Substitutions in a minibinder directed at a YdhG-like domain-containing protein

Target, a bacterial YdhG-like domain-containing protein: MEIPEAVQEKYLTYPVAAQRYFLELRQMILDTAANYKLGRVEETLKWGEPSYCVIKGSPLCIDWKSKYPDCISVYFNCNTLLVETFRELYCSELELHGNREIRLSLDVPLPTAVLQQCCFMALRYHTLKKQPLLGAGAGAGAGAGAGAGAGAGE

Starting minibinder, 72 residues: SERARRRKKRKLKKLFRGHARAITSLVQAASAVEKSGMSQKDKRKALKKIYKQMDKVTADLARRQAAIEAMN

The predicted pose of the binder on its target:
């Protein structure tokens, strides 16, 4: 999937170190949607942030902010249960801020397995939103690693 | 000038697409290593090489981006 011009222009404003992590996070979102057949990913710029969404999902945004120059963040809709669920499940593994942000250090490799779970929950949010812990208790445990969503079929 | 600014923008977009392709390929290689039957020791060694290559590609991008930005 080609990167839209508006997203490219935003991406070019990031420090080079953050550009690498942005591309890793972007690929993770696209791969999650493809691997679980979640449909076409809409990639746009929302409120100045690269944004990713599928029909049954809630948007994820990726952005680097100069206020936290050694971090890159993934943002979620503050009106969802996403970050509160992540806090319940992954607070020992993720730096969570407020009700919409995962903050990721540019100094270490991404926590790929946990982030893939977070991506899956966001991309399936409207399917999962009425289940306890967005389905994590019901079936996601069988594939808690990179393939976690495969077992959750529903 | 406006022409110079558009030329820089086109060069940066081309550079960005090239970097995105290279990083995507390396991310896919890292995923393949993780899914392989290699020992954990061999996986860590292979991943270290892949991440080192990502750092090298990214450092090269930084130099090329600075050169484009310095034009005119």
């Amino acid at each position: 999937m080609e990167i839209p011009e508006a997203v490219q222009e935003k991406y070019l404003t990031y420090p080079v170190a953050a550009q690498r992590y942005f591309l890793e996070l972007r690929q993770m979102i696209l791969d999650t949607a493809a691997n679980y057949k979640l449909g076409r990913v809409e990639e746009t710029l929302k409120w100045g942030e690269p944004s990713y969404c599928v029909i049954k999902g809630s948007p994820l945004c990726i952005d680097w902010k100069s206020k936290y120059p050694d971090c890159i963040s993934v943002y979620f809709n503050c009106n969802t249960l996403l970050v509160e669920t992540f806090r319940e499940l992954y607070c020992s593994e993720l730096e969570l801020h407020g009700n919409r942000e995962i903050r990721l250090s540019l100094d270490v490799p991404l926590p790929t397995a946990v982030l893939q779970q977070c991506c899956f929950m966001a991309l399936r949010y409207h399917t999962l939103k009425k289940q306890p812990l967005l389905g994590a208790g019901a079936g996601a445990g069988a594939g808690a690693g990179a393939g976690a969503g495969a077992g959750a079929g529903e | 000038s406006e022409r110079a600014r558009r030329r820089k923008k086109r060069k940066l977009k081309k550079l960005f697409r090239g970097h995105a392709r290279a990083i995507t390929s390396l991310v896919q290689a890292a995923s393949a290593v993780e899914k392989s039957g290699m020992s954990q020791k061999d996986k860590r060694k292979a991943l270290k090489k892949i991440y080192k290559q990502m750092d090298k590609v990214t450092a090269d991008l930084a130099r090329r981006q600075a050169a484009i930005e310095a034009m005119n």

All structures and binding changes described here are computational predictions, and none has been confirmed by measurement.

Round 1. The starting design receives H19->F in helix 1. Predicted outcome: a large gain of affinity. The histidine hydrogen-bonds to target Y11 and rests against target L23. The phenylalanine gives up the hydrogen bond but lies across target Q19, R20 and L23. A nonpolar ring probably suits this surface, where a leucine adjoins the aliphatic portions of two long polar side chains. The variant becomes the current lead.

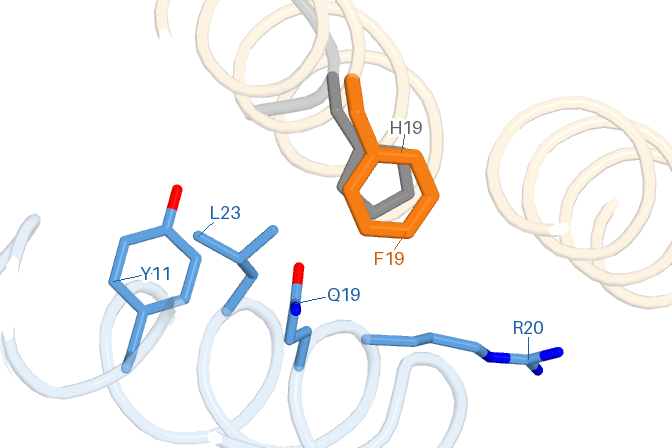
H19->F beside target Y11, Q19, R20 and L23, with the old side chain in gray, the new one in orange and target residues in blue. In every panel, a dashed line is a polar contact in that particular model; the text follows the consensus of the predictions, so the two can differ.

Round 2. For binding to the target, M54->D in helix 2 is predicted to be very harmful. The methionine packs against target R20, whereas the aspartate forms a salt bridge with it. Meanwhile, binder D55 loses its own bridge to that arginine, binder T58 loses contact with it, and binder F19 parts from target Q19. The new charge seems to displace an existing ion pair while sacrificing nonpolar packing. M54 stays.

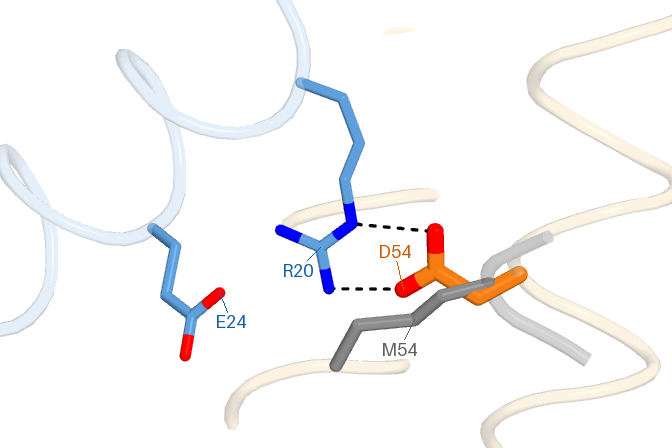
M54->D, shown with target R20 and E24.

Round 3. For this binder, T58->E in helix 2 is computed to hinder binding. The threonine touches target R20, while the glutamate reaches target V16, A17 and R20 and adds a salt bridge to the arginine. These added contacts do not explain the decline, although the cost of stripping water from a carboxylate beside valine and alanine might. The current lead keeps T58.

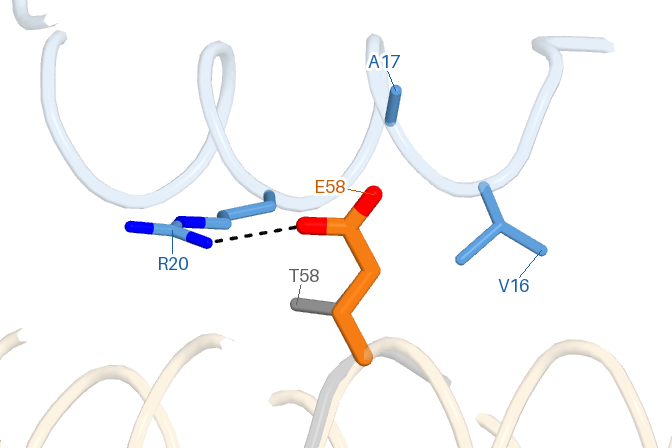
T58->E, shown with target V16, A17 and R20.

Round 4. Put simply, M54->L is expected to leave this binder sticking to the target about as tightly as before. Leucine only grazes target R20 and E24, where methionine lies against R20. Set beside the aspartate result, this suggests that a medium-sized nonpolar side chain matters more here than the exact contact. The substitution is not carried forward.

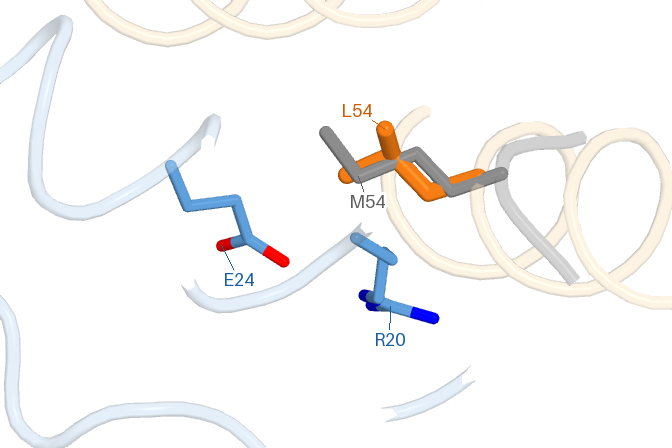
M54->L, shown with target R20 and E24.

Round 5. Relative to the current lead, D55->P in helix 2 gives a much poorer predicted binder. The salt bridge to target R20 gives way to a marginal contact. Binder M54 gains contact with target E24, but binder K13 loses its bridges to target E5 and E9, and binder A62 leaves target V16. Proline lacks both the charge and a backbone amide hydrogen, so it probably disturbs the helix as well as removing the ion pair. D55 is retained.

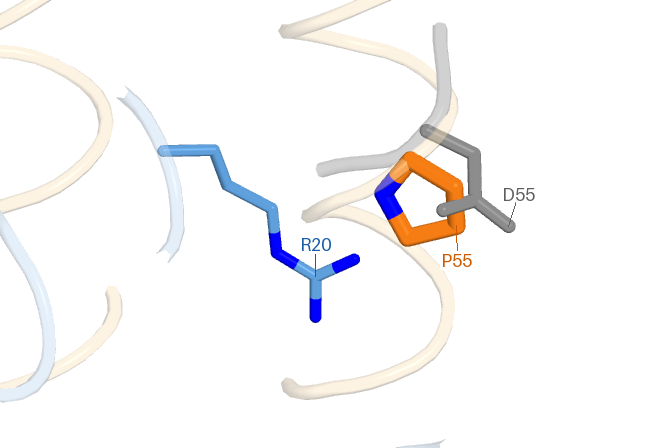
D55->P, shown with target R20.

Round 6. The computed binding call for F16->Y, in helix 1, is a large loss. Phenylalanine contacts target L12 and Q19, and tyrosine keeps only L12. The bridge from binder K13 to target E9 also disappears, as does the packing of binder T58 and A62 against target R20 and V16, respectively. The added hydroxyl may be too bulky or too polar for this site, shifting the binder. The current lead is unchanged.

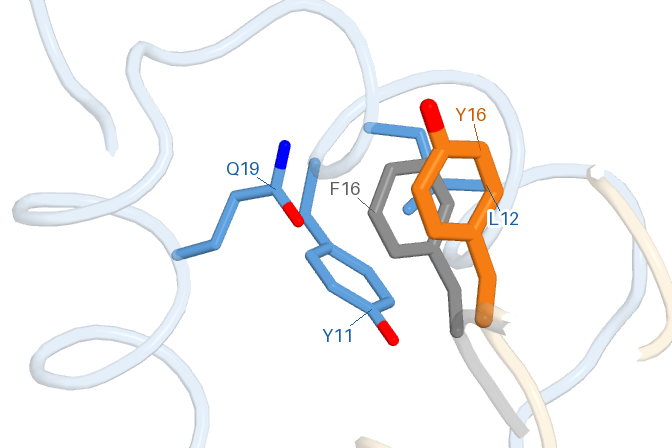
F16->Y, shown with target Y11, L12 and Q19.

Round 7. The substitution is M54->F. Predicted outcome: a loss of affinity. The ring keeps methionine's contact with target R20 and adds target E24, and binder Y51 settles against target P109. However, binder K13 no longer pairs with target E9, and binder T58 parts from target R20. Since leucine is tolerated, the difficulty is plausibly the size and rigidity of the ring. M54 is again kept.

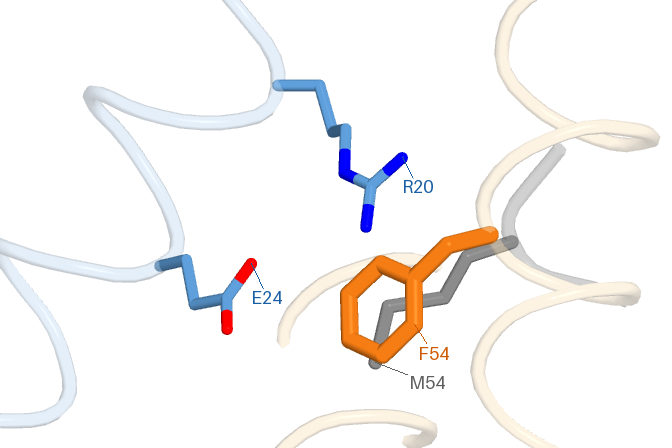
M54->F, shown with target R20 and E24.

Round 8. For binding to the target, T24->L in helix 1 is modelled as harmful. Both side chains lie against target Q27, so the larger one gains no new partner, and binder V27 loses its contact with target E24. A small polar residue may fit better against the glutamine, with leucine holding the next helical turn away from the target. T24 stays.

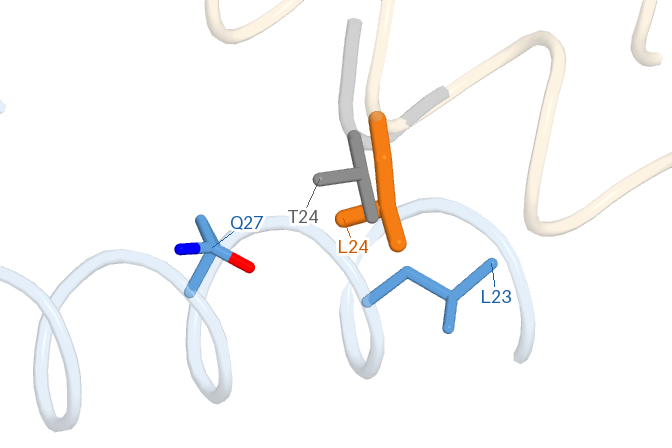
T24->L, shown with target L23 and Q27.

Round 9. For this binder, I23->T in helix 1 is predicted to hinder binding severely. The isoleucine packs against target L23. The threonine variant cannot be placed reliably on the target, so its contacts are unknown. Threonine keeps the branched shape but is smaller and polar, which suggests that the interface depends on hydrophobic bulk here. The variant is set aside.

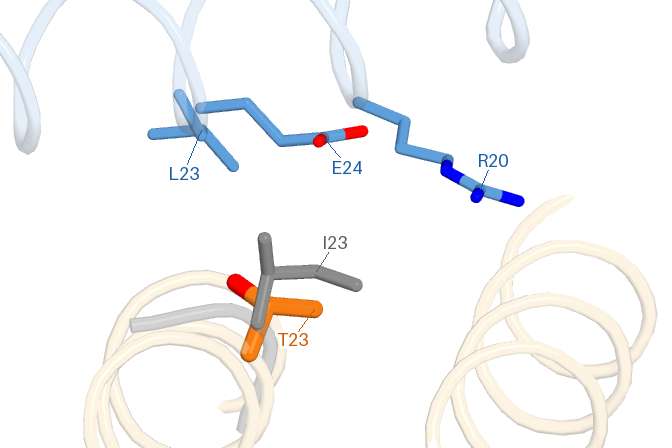
I23->T, with the variant overlaid on the current lead's pose, beside target R20, L23 and E24.

Round 10. Put simply, I23->L is expected to make this binder stick less tightly. The new leucine still meets target L23 and also reaches target R20, while binder M54 loses its contact with that arginine. Size and hydrophobicity are essentially conserved, so shape is the likely cause: moving the branch point may interfere with the packing of helix 2. The current lead keeps I23.

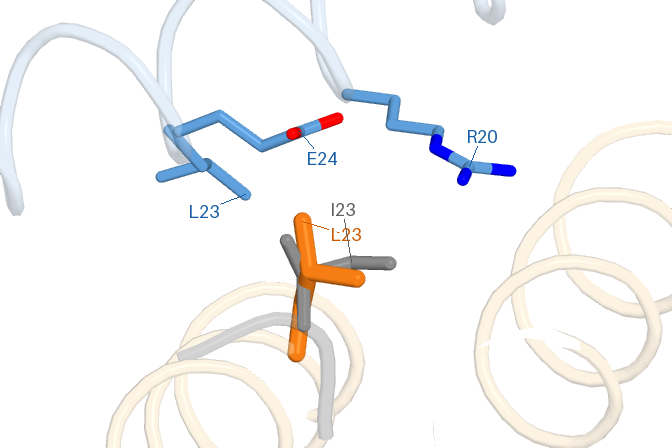
I23->L, shown with target R20, L23 and E24.

Round 11. Relative to the current lead, Q65->I in helix 2 yields a roughly equivalent predicted binder. Glutamine only brushes target V16 and Q19, and isoleucine only brushes V16, as befits a peripheral position. Binder M54 gains contact with target E24, binder T58 loses target R20, and binder K13 loses its bridges to target E5 and E9. Those bridges may therefore contribute little. The substitution is not adopted.

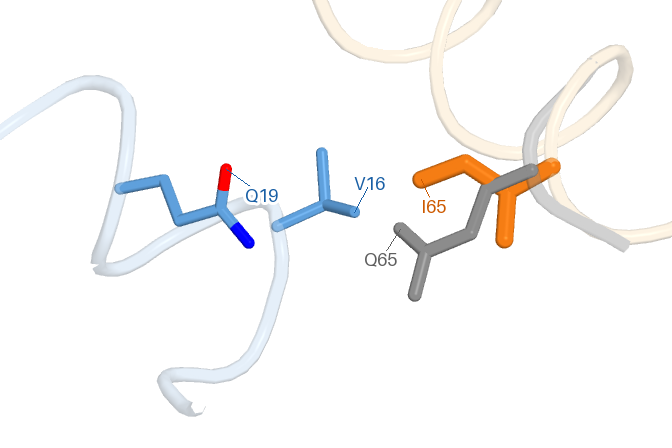
Q65->I, shown with target V16 and Q19.

Round 12. The predicted binding call for Y51->K, in helix 2, is a loss. The tyrosine makes only glancing contact with target R20, E24 and T112. The lysine packs against target P109 but brings a positive charge close to target R20, and the repulsion probably outweighs the packing. Y51 remains.

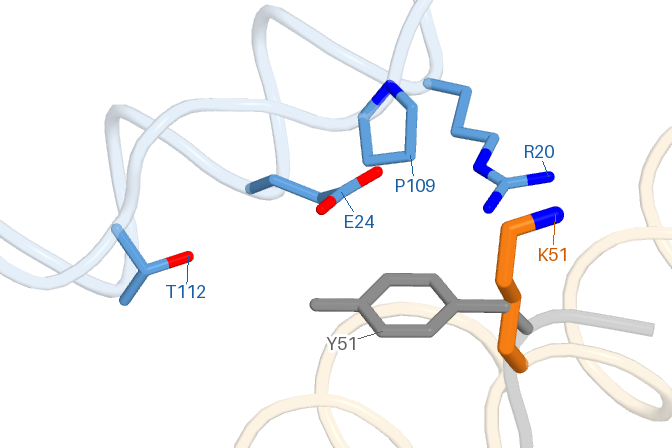
Y51->K, shown with target R20, E24, P109 and T112.

Round 13. The substitution is A30->R, in helix 1. Predicted outcome: a gain of affinity. Alanine has no persistent contact with the target, whereas arginine forms a salt bridge with target E24 and lies against target T112. In addition, binder E34 now hydrogen-bonds to that threonine, and binder Y51 rests on target P109. The long cationic side chain appears to extend the interface by reaching an available acidic partner. This variant, H19->F/A30->R, becomes the current lead.

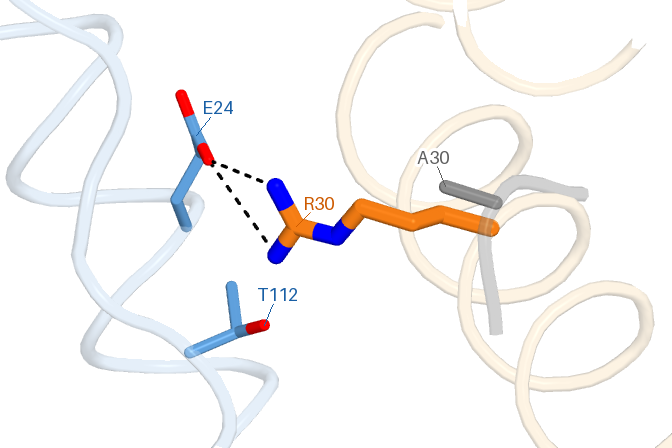
A30->R, shown with target E24 and T112.

Round 14. For binding to the target, E34->L in helix 1 is computed to be harmful. Glutamate accepts a hydrogen bond from target T112, which the leucine side chain cannot do, and leucine finds no lasting contact in its place. Binder Y51 also loses target P109. The polar link probably helps to seat this end of the binder, and E34 is retained.

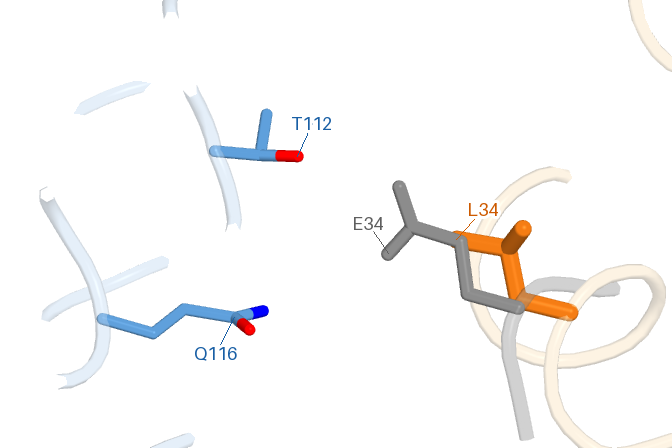
E34->L, shown with target T112 and Q116.

Round 15. For this binder, I23->K is predicted to hinder binding greatly. Isoleucine sits against target L23, but no dependable arrangement of the complex emerges for the lysine variant, leaving no new contacts to compare. Burying a charge against a leucine would be costly, in keeping with the apparent need for a closely fitting hydrophobe here. I23 stays.

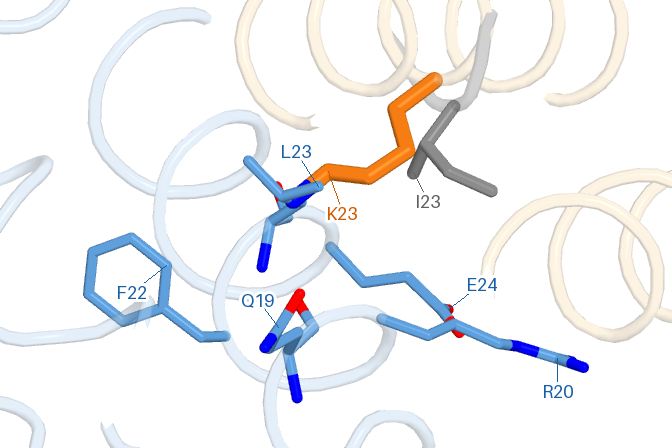
I23->K, with the variant overlaid on the current lead's pose, beside target Q19, R20, F22, L23 and E24.

Round 16. Put simply, F16->A is expected to make this binder stick more tightly. In the current lead the phenylalanine packs only against target L12, and alanine preserves that contact. Farther along helix 1, binder T24 gains a hydrogen bond to target Q27. Together with the tyrosine result, this suggests that space is limited and that a small side chain lets the helix settle better. F16->A/H19->F/A30->R becomes the current lead.

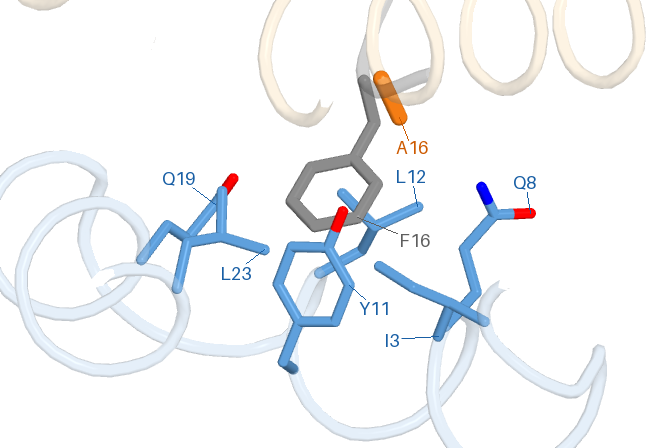
F16->A, shown with target I3, Q8, Y11, L12, Q19 and L23.

Round 17. Relative to the current lead, Y51->H gives a poorer predicted binder. Tyrosine now packs against target P109, while histidine only skims target R20 and P109. Aromatic rings often stack well on proline, and the smaller, more polar imidazole probably covers it less effectively. As with lysine, the replacement is not kept.

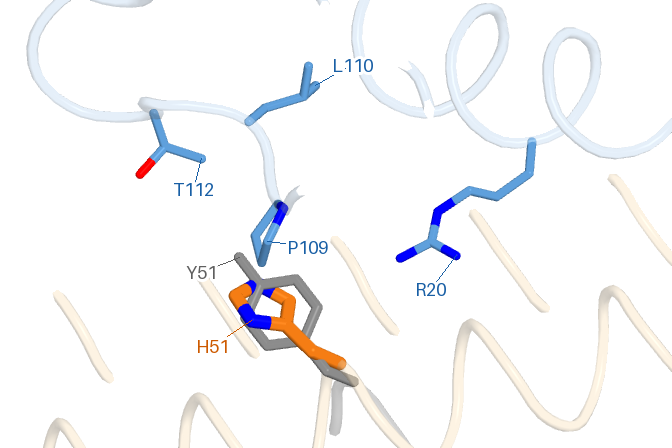
Y51->H, shown with target R20, P109, L110 and T112.

Round 18. The computed binding call for K13->Y, in helix 1, is essentially no change. Lysine forms a salt bridge with target E5, whereas tyrosine lies against target E9 and L12. Binder T58 also loses contact with target V16. The new packing seems roughly to offset what is given up, and the current lead keeps K13.

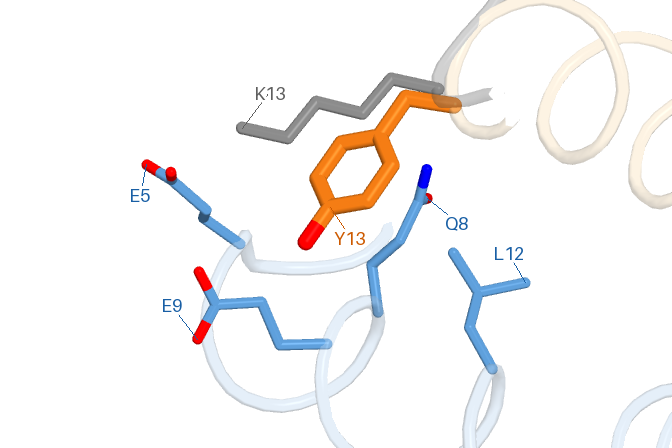
K13->Y, shown with target E5, Q8, E9 and L12.

The best design overall is F16->A/H19->F/A30->R, which has a confidently modelled interface and is predicted to bind far better than the starting design.

Its sequence is: SERARRRKKRKLKKLARGFARAITSLVQARSAVEKSGMSQKDKRKALKKIYKQMDKVTADLARRQAAIEAMN

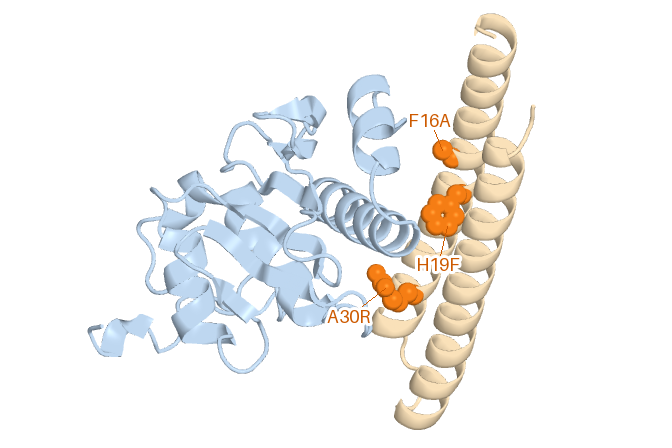
The whole final complex, with the target in pale blue, the binder in pale orange and the side chains that differ from the start as orange spheres.

Against this target, the predictions favor a nonpolar center on binder helix 1. Binder F19, A20 and I23 gather around target L23, with F19 also covering target Q19 and R20, and binder V27 lies against target E24 and Q27. Phenylalanine is strongly preferred to histidine at binder position 19. Position 23 calls for isoleucine: even leucine falls short, and threonine and lysine fare far worse. Small side chains are favored on the flanks, namely alanine at position 16 against target L12 and threonine at position 24 against target Q27.

On helix 2, the predictions favor surrounding target R20 with a medium-sized hydrophobe at binder position 54 (methionine or leucine), an aspartate at 55 for the salt bridge, and threonine over glutamate at 58. Binder T58, L61 and A62 cover target V16. At the other end of the interface, the preferred binder residues are arginine at 30 to pair with target E24, glutamate at 34 to hydrogen-bond with target T112, and tyrosine at 51 to meet target P109. Binder positions 13 and 65 each tolerate the one alternative tried.

The predictions disfavor extra bulk at binder positions 16, 24 and 54, polar or charged residues at 23, proline at 55, and a positive charge at 51 near target R20. They also disfavor acids at 54 and 58, where a new salt bridge to that arginine comes with weaker predicted binding.